# Mutating a nanobody against immunity protein 51

The target was immunity protein 51 of a polymorphic toxin system from Micromonosporaceae.

Target sequence: MDHDLHTSRFSLQHRWGGGEDAFSIDQLTDLLDELDADDPEHPDVWISDNEVGYSVLAFAGSRGLVVLEDHEEVRGPRHMTGYSMAMMRNLFEMVMQGRVSEVESLPWLPGYGS

Starting nanobody, numbered sequentially along the chain: EVQLVESGGGVVQPGGSLRLSCAASGFTVSMSIMYWYRQAAGIERELIARIINERYIFYVDSVKGRFTISRDNSENTMYLQMNSLRAEDTGLYYCAKRPFRPGVEPILIWGQGTLVTVSS

Structure prediction before any mutation:
């Protein structure tokens, strides 16, 4: 019997550690509010789609940086800038709703941004 | 297979300089979030620098202005230039890579470390 946990397709990673299953869009506001604090040592929070195998990261700071990472590293990271808190929430909600094709069709640029 | 190999550590007098190297294989340094950590005697390992990209580089306050992280894509190598070294910089220096995220908490991939000793 496989002992791996398969109870949640979506998971959230908090800025100062600690993960949790993502089961409600109500969790996203508190997660993203963590980005308001000034702590450059811990720059980001993220959501993962563990079935498809990708994550979307949101970074603190005025650049509005979001990054898409494929878990298998077949393609490199991709980024967008200029994301407001509301746009980050909408993006994380889109991931959580399993809207993979819509997420992938956004105008991502290669890399983590320069 | 992902590997990280640190080099360039040694013994240096206060005020001196060293350049550490982190040679990478199995992945592309310029497309990865990478870190320098150090561990001094009696202290937990601490993050000292992180590079996401050229515009998103973090240094802890104790090394700002003295240490510079950089990457050379042609050599697939990350560097840490350490200037104005102090006795408190003595320790084992590690580079690390953040793996892409399969789930909740990533486990960093570490090199073996290189020893820096700053003594008068």
């Amino acid at each position: 019997m496989d002992h791996d946990l398969h109870t949640s397709r979506f998971s959230l990673q908090h800025r100062w550690g600690g993960g949790e299953d993502a089961f409600s869009i109500d969790q996203l506001t508190d997660l993203l509010d963590e980005l308001d604090a000034d702590d450059p040592e811990h720059p980001d929070v993220w959501i993962s789609d563990n079935e498809v195998g990708y994550s979307v990261l949101a970074f603190a700071g005025s650049r509005g940086l979001v990054v898409l990472e494929d878990h298998e590293e077949v393609r490199g990271p991709r980024h967008m800038t200029g994301y407001s808190m509301a746009m980050m929430r909408n993006l994380f909600e889109m991931v959580m709703q399993g809207r993979v094709s819509e997420v992938e069709s956004l105008p991502w640029l290669p890399g983590y941004g320069s | 297979e992902v590997q990280l190999v640190e080099s360039g550590g040694g013994v240096v007098q206060p005020g001196g300089s060293l350049r550490l190297s982190c040679a990478a294989s199995g992945f592309t340094v310029s497309m990865s979030i990478m870190y320098w950590y150090r561990q001094a005697a009696g202290i937990e390992r601490e993050l000292i620098a992180r590079i996401i990209n050229e515009r998103y580089i973090f240094y802890v306050d104790s090394v700002k202005g003295r240490f510079t992280i950089s990457r050379d894509n042609s050599e697939n190598t990350m560097y840490l230039q350490m200037n104005s070294l102090r006795a408190e910089d003595t320790g084992l220096y590690y580079c690390a890579k953040r793996p892409f995220r399969p789930g909740v908490e990533p486990i960093l991939i570490w090199g073996q470390g290189t020893l820096v000793t700053v003594s008068s």

All structures and binding outcomes described here were predicted by computation, and none was measured in an assay.

## Round 1: R55E and P99V

R55E with P99V scored level with the starting design, which remained the reference. In CDR2, R55 had hydrogen-bonded to the backbone of target S114 but sat near the like-charged target R63. Glutamate gave up S114 for a salt bridge to R63, while in CDR3 valine lost proline's faint contact with target E73. With other contacts shifting both ways, gains and losses may have cancelled.

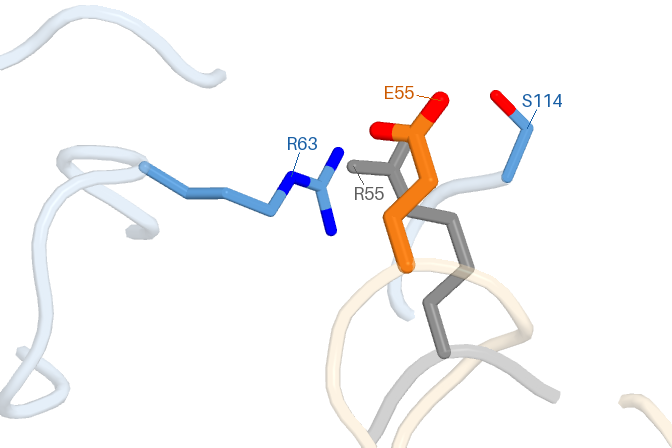
R55E beside target R63 and S114, with the old side chain gray, the new one orange and target residues blue. Here and below, any dashes link polar atoms that lie close in one sampled model; a bond that most other predictions lack is treated as absent in the text.

## Round 2: I33L and V104I

Together, I33L and V104I scored far below the reference. I33 in CDR1 had rested against target Y112, whereas V104 in CDR3 had only grazed the target. That made the change of branching at 33 the likelier cause, but the variant gave no reliable complex to inspect.

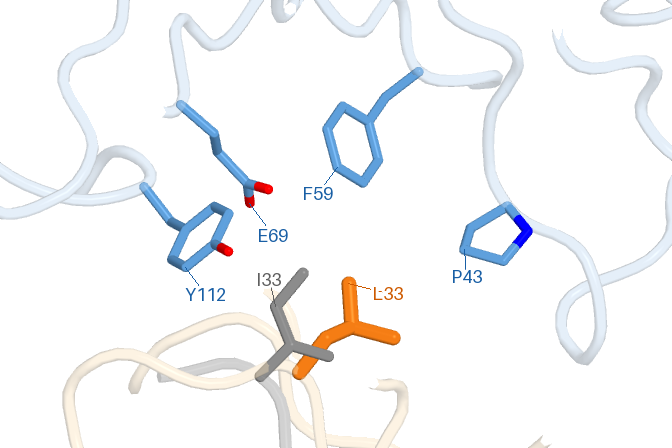
I33L among target P43, F59, E69 and Y112.

## Round 3: P99N and F100Y

The CDR3 pair P99N and F100Y fell far below the reference, and the nanobody could not be placed with confidence. Its F100 had lain against target E69, H71 and E73. Removing proline may have loosened the loop, or the added hydroxyl may have fitted poorly.

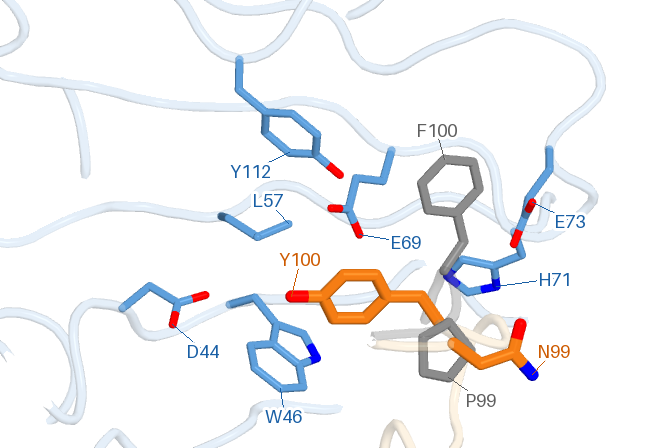
P99N and F100Y superimposed on the reference pose, near target E69, H71 and E73.

## Round 4: F58L and K97D

With F58L and K97D, the design scored far below the reference and had no convincing binding mode. F58 in CDR2 had covered target P40 and E41, and K97 in CDR3 had formed a salt bridge with target E73. Aspartate would be expected to repel that glutamate, although losing the aromatic ring could also have mattered.

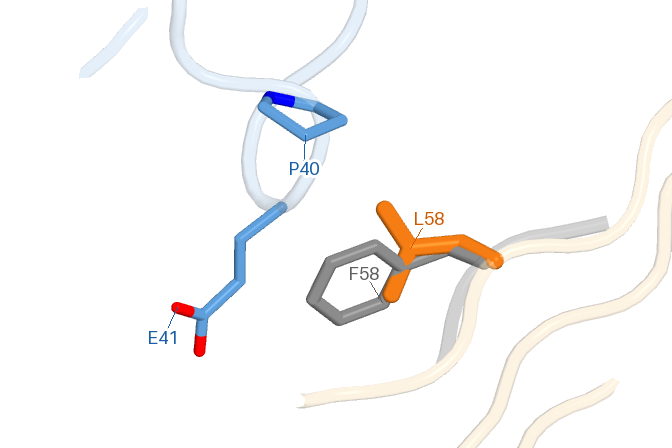
F58L overlaid on the reference pose, beside target P40 and E41.

## Round 5: F58V and R101Y

F58V plus R101Y landed far below the reference, leaving the docking uncertain. R101 in CDR3 had paired with target D44 and E69 while lying against W46 and L57. Tyrosine could offer hydrophobic surface but no positive charge, and valine had less reach toward target P40 and E41. Either loss could have contributed.

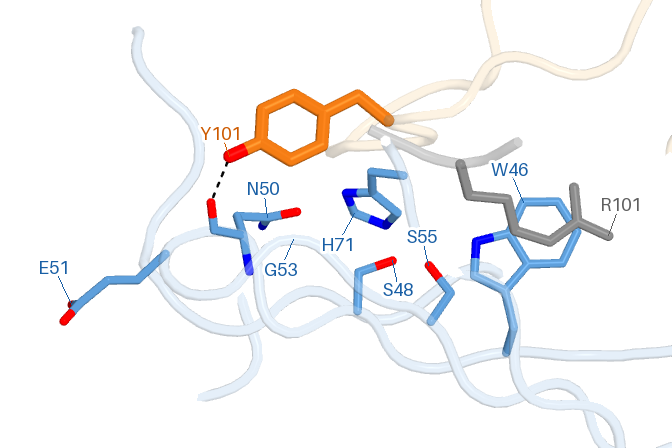
R101Y with target W46, S48, S55 and H71.

## Round 6: G103A

G103A alone scored above the reference and was carried forward. This CDR3 position only brushed the target, around W46, both before and after. Binder V104 gained a contact with target G18, but others disappeared, including the salt bridge from binder R98 to target D44. The contacts did not explain the gain; alanine may have steadied the loop by restricting its backbone.

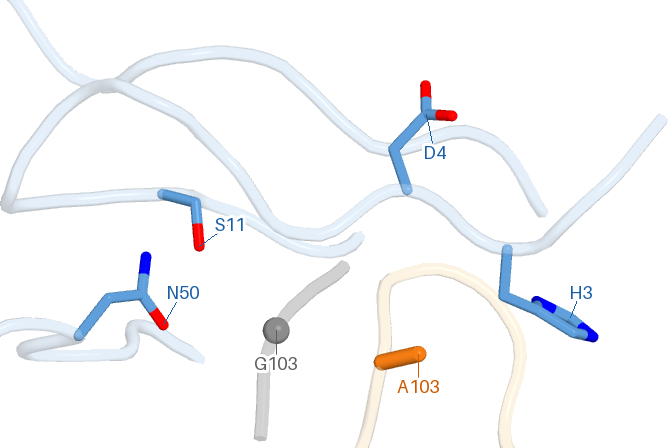
G103A with target H3, D4, S11 and N50.

## Round 7: I33A and P99Y

Combining I33A with P99Y put the design far below the reference, without a dependable pose. Alanine removed most of the side chain that had met target Y112, and tyrosine added bulk where proline had scarcely reached target E69 and E73. Their effects could not be separated.

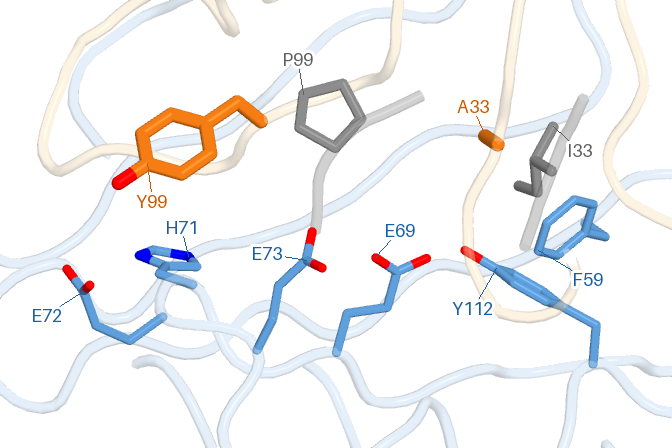
I33A and P99Y near target F59, E69, E73 and Y112.

## Round 8: P102G and I107E

P102G and I107E, both in CDR3, scored far above the reference, and both were kept. P102 had leaned on target W46, whereas glycine made backbone hydrogen bonds to W46 and S48 in a target strand. Replacing proline frees a backbone NH and allows new conformations, which plausibly let the loop settle there. Binder I33 also gained target F59, and binder R98 regained its salt bridge to D44. Position 107 made no lasting contact in either form, so glycine looked the likelier contributor, though it was not tested alone.

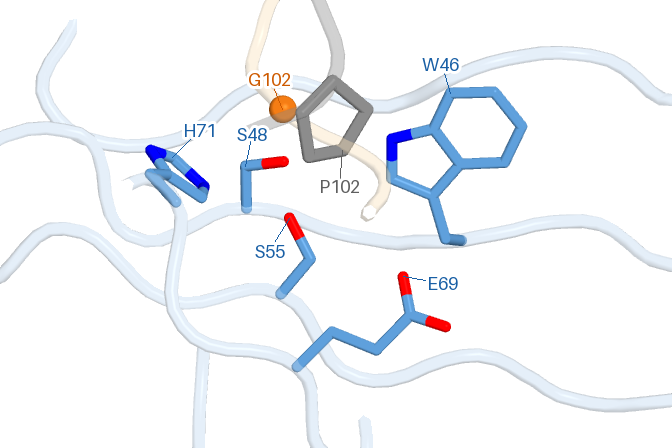
P102G beside target W46, S48, S55, E69 and H71.

## Round 9: F58Y and F100L

The variant carrying F58Y and F100L scored below the reference. Tyrosine kept target P40 but lost E41. Leucine still met target E69 and E73, but lost G76, P77 and the backbone hydrogen bond to E73. Binder K97 also lost its salt bridge, and together these losses apparently outweighed one gained between binder R101 and target D44.

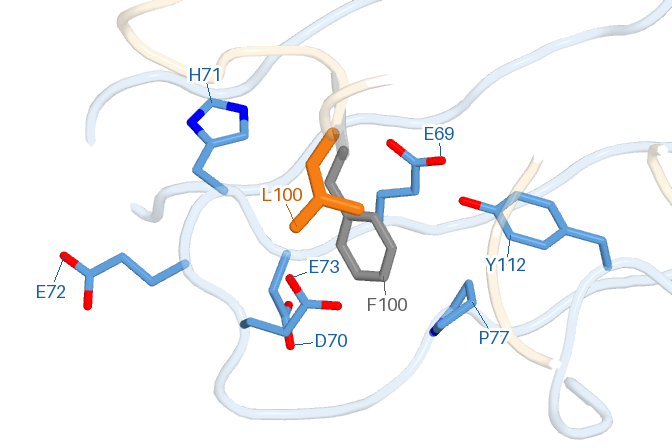
F100L among target E69, H71, E73 and P77.

## Round 10: R55Y and Y56L

R55Y and Y56L scored about even with the reference and were not adopted. Tyrosine at 55 lay against target R63 without the like charge, but let go of S114. Leucine at 56 barely reached target L65, where tyrosine had contacted F59 and L65 and hydrogen-bonded to the A60 backbone. Either these CDR2 contacts mattered little, or relief of the repulsion offset their loss.

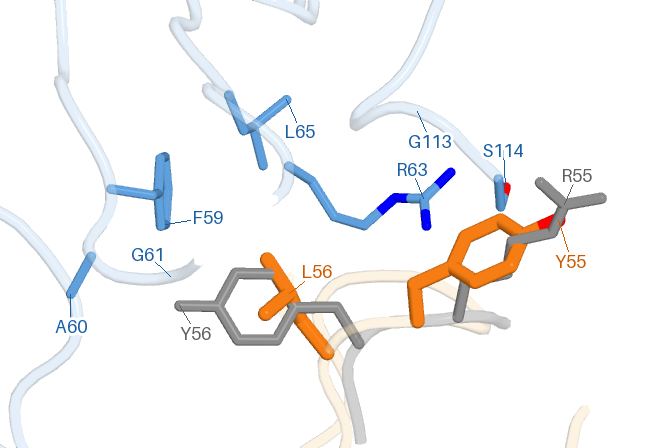
R55Y and Y56L with target F59, A60, R63, L65 and S114.

## Round 11: N53M

The single mutation N53M dropped the design far below the reference. This CDR2 asparagine had hydrogen-bonded to the backbone of target Y112 and nestled against the C-terminal Y112, G113 and S114. Methionine kept only a contact with Y112, and neighbouring binder I52 came away from target P43 and F59. The small amide probably both held the target's tail and positioned CDR2.

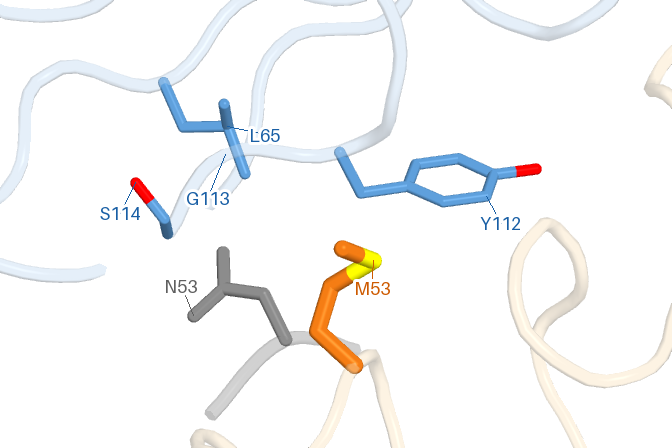
N53M beside target L65, Y112, G113 and S114.

## Round 12: F100N and V104K

F100N with V104K scored above the reference and replaced it. Asparagine stayed against target E69 and E73, trading the G76 and P77 contacts and the backbone bond to E73 for a hydrogen bond to the D70 backbone. Binder R98 gained a salt bridge to target E69, and binder R101 one to D44, although binder G102 lost its bonds to W46 and S48. The new lysine made no persistent contact. A small polar residue at 100 seemed to suit this acidic patch.

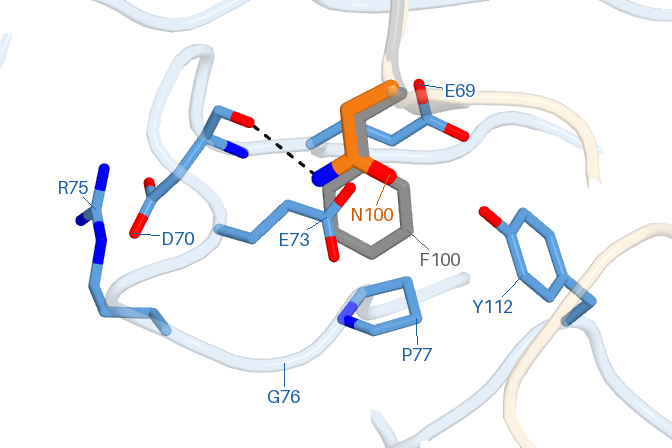
F100N among target E69, D70, E73 and P77.

## Round 13: N53W and Y56W

N53W and Y56W scored far below the reference, and no trustworthy complex emerged. The original side chains had hydrogen-bonded to the target backbone at Y112 and A60, respectively, and two tryptophans may have crowded the site. Given round 11, losing binder N53 could have been enough.

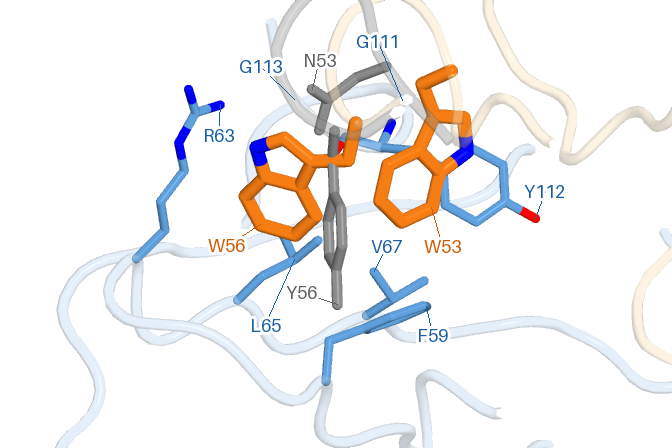
N53W and Y56W placed on the reference pose, near target F59, L65, Y112 and G113.

## Round 14: R101T and G102A

R101T and G102A came in below the reference. Threonine preserved the contacts with target W46 and L57 and hydrogen-bonded to S55 and E69, but could not replace the salt bridge to D44. Alanine lost glycine's backbone bond to target H71, and binder R98 parted from target E69. The lost charge, a less adaptable backbone or both may have been responsible.

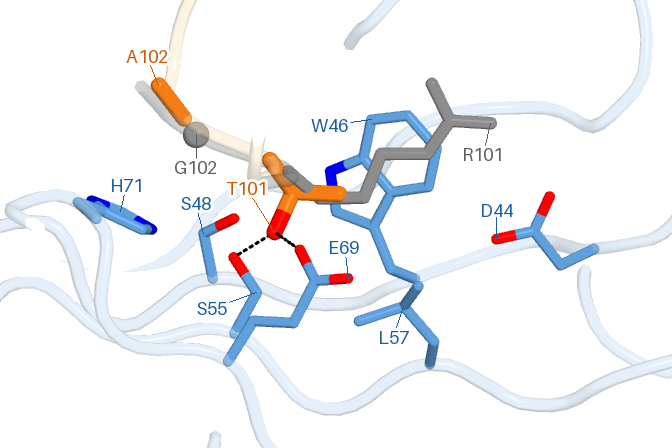
R101T and G102A with target D44, W46, S55, L57, E69 and H71.

## Round 15: S32G and Y56L

S32G and Y56L scored on a par with the reference, which stayed in place. Position 32 in CDR1 only skimmed target Y112 either way. Leucine again gave up target F59 and the hydrogen bond to A60, suggesting that binder Y56 contributed less than its contacts implied.

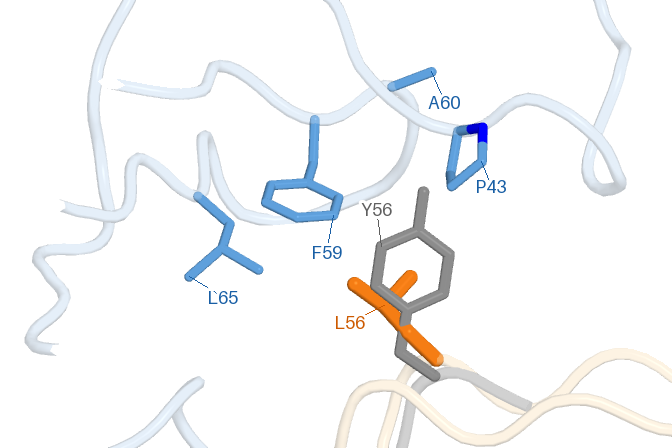
Y56L near target P43, F59, A60 and L65.

## Round 16: I52M and F58Y

The CDR2 pair I52M and F58Y scored below the reference. Methionine kept target F59 but exchanged P43 for Y112, and binder I33 lost its contact with F59. Tyrosine retained target P40 and E41 this time. Disturbed hydrophobic packing was a plausible cause, although both variants containing F58Y had scored lower.

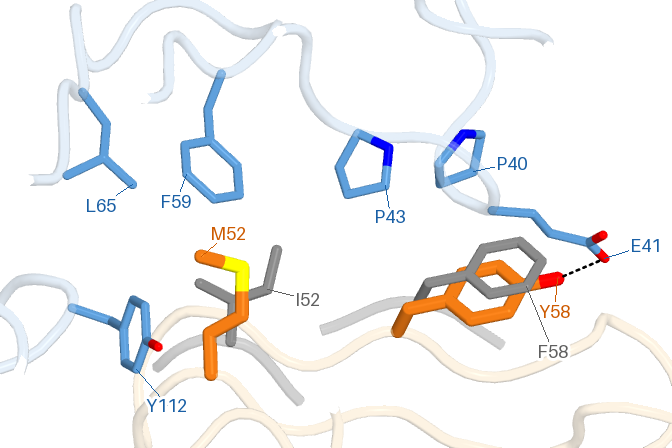
I52M and F58Y with target P40, E41, P43, F59 and Y112.

## Round 17: K104V

The reversion K104V scored much the same as the reference, so lysine stayed. Neither side chain held a steady contact with the target. Because this variant retained F100N without V104K, it pointed to the asparagine as the source of the gain in round 12.

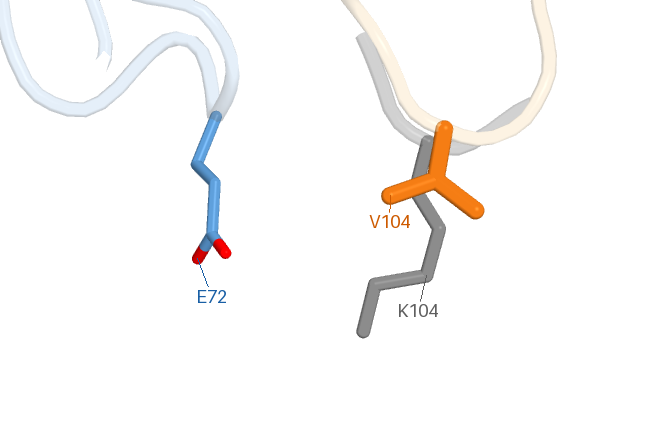
K104V with target E72.

## What the predictions favored

The best design came from round 12. It carried F100N, P102G, G103A, V104K and I107E, scored far above the start and had a confidently predicted interface.

Final sequence: EVQLVESGGGVVQPGGSLRLSCAASGFTVSMSIMYWYRQAAGIERELIARIINERYIFYVDSVKGRFTISRDNSENTMYLQMNSLRAEDTGLYYCAKRPNRGAKEPELIWGQGTLVTVSS

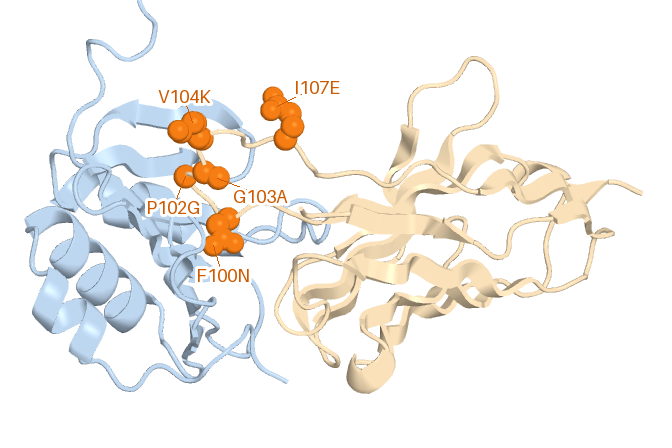
The whole final complex, with the target pale blue, the binder pale orange and the mutated side chains as orange spheres.

The predictions favored a CDR3 that met the target's acidic D44, E69 and E73 with positive side chains at 97, 98 and 101, with R101 also lying against target W46 and L57. Within that loop they preferred a small polar asparagine at 100, alanine at 103 and, probably, glycine at 102. In CDR1 and CDR2, the favored designs kept isoleucines at 33 and 52 against target P43, F59 and Y112, phenylalanine at 58 over target P40 and E41, and asparagine at 53 bonded to the target's tail. Binder positions 32, 55, 56 and 104 appeared more tolerant.

The clearest thing to avoid was a larger hydrophobic residue at binder position 53. Predicted binding also suffered whenever I33, I52 or F58 was replaced or the positive charge at 97 or 101 was removed, although those mutations were only ever tried in pairs.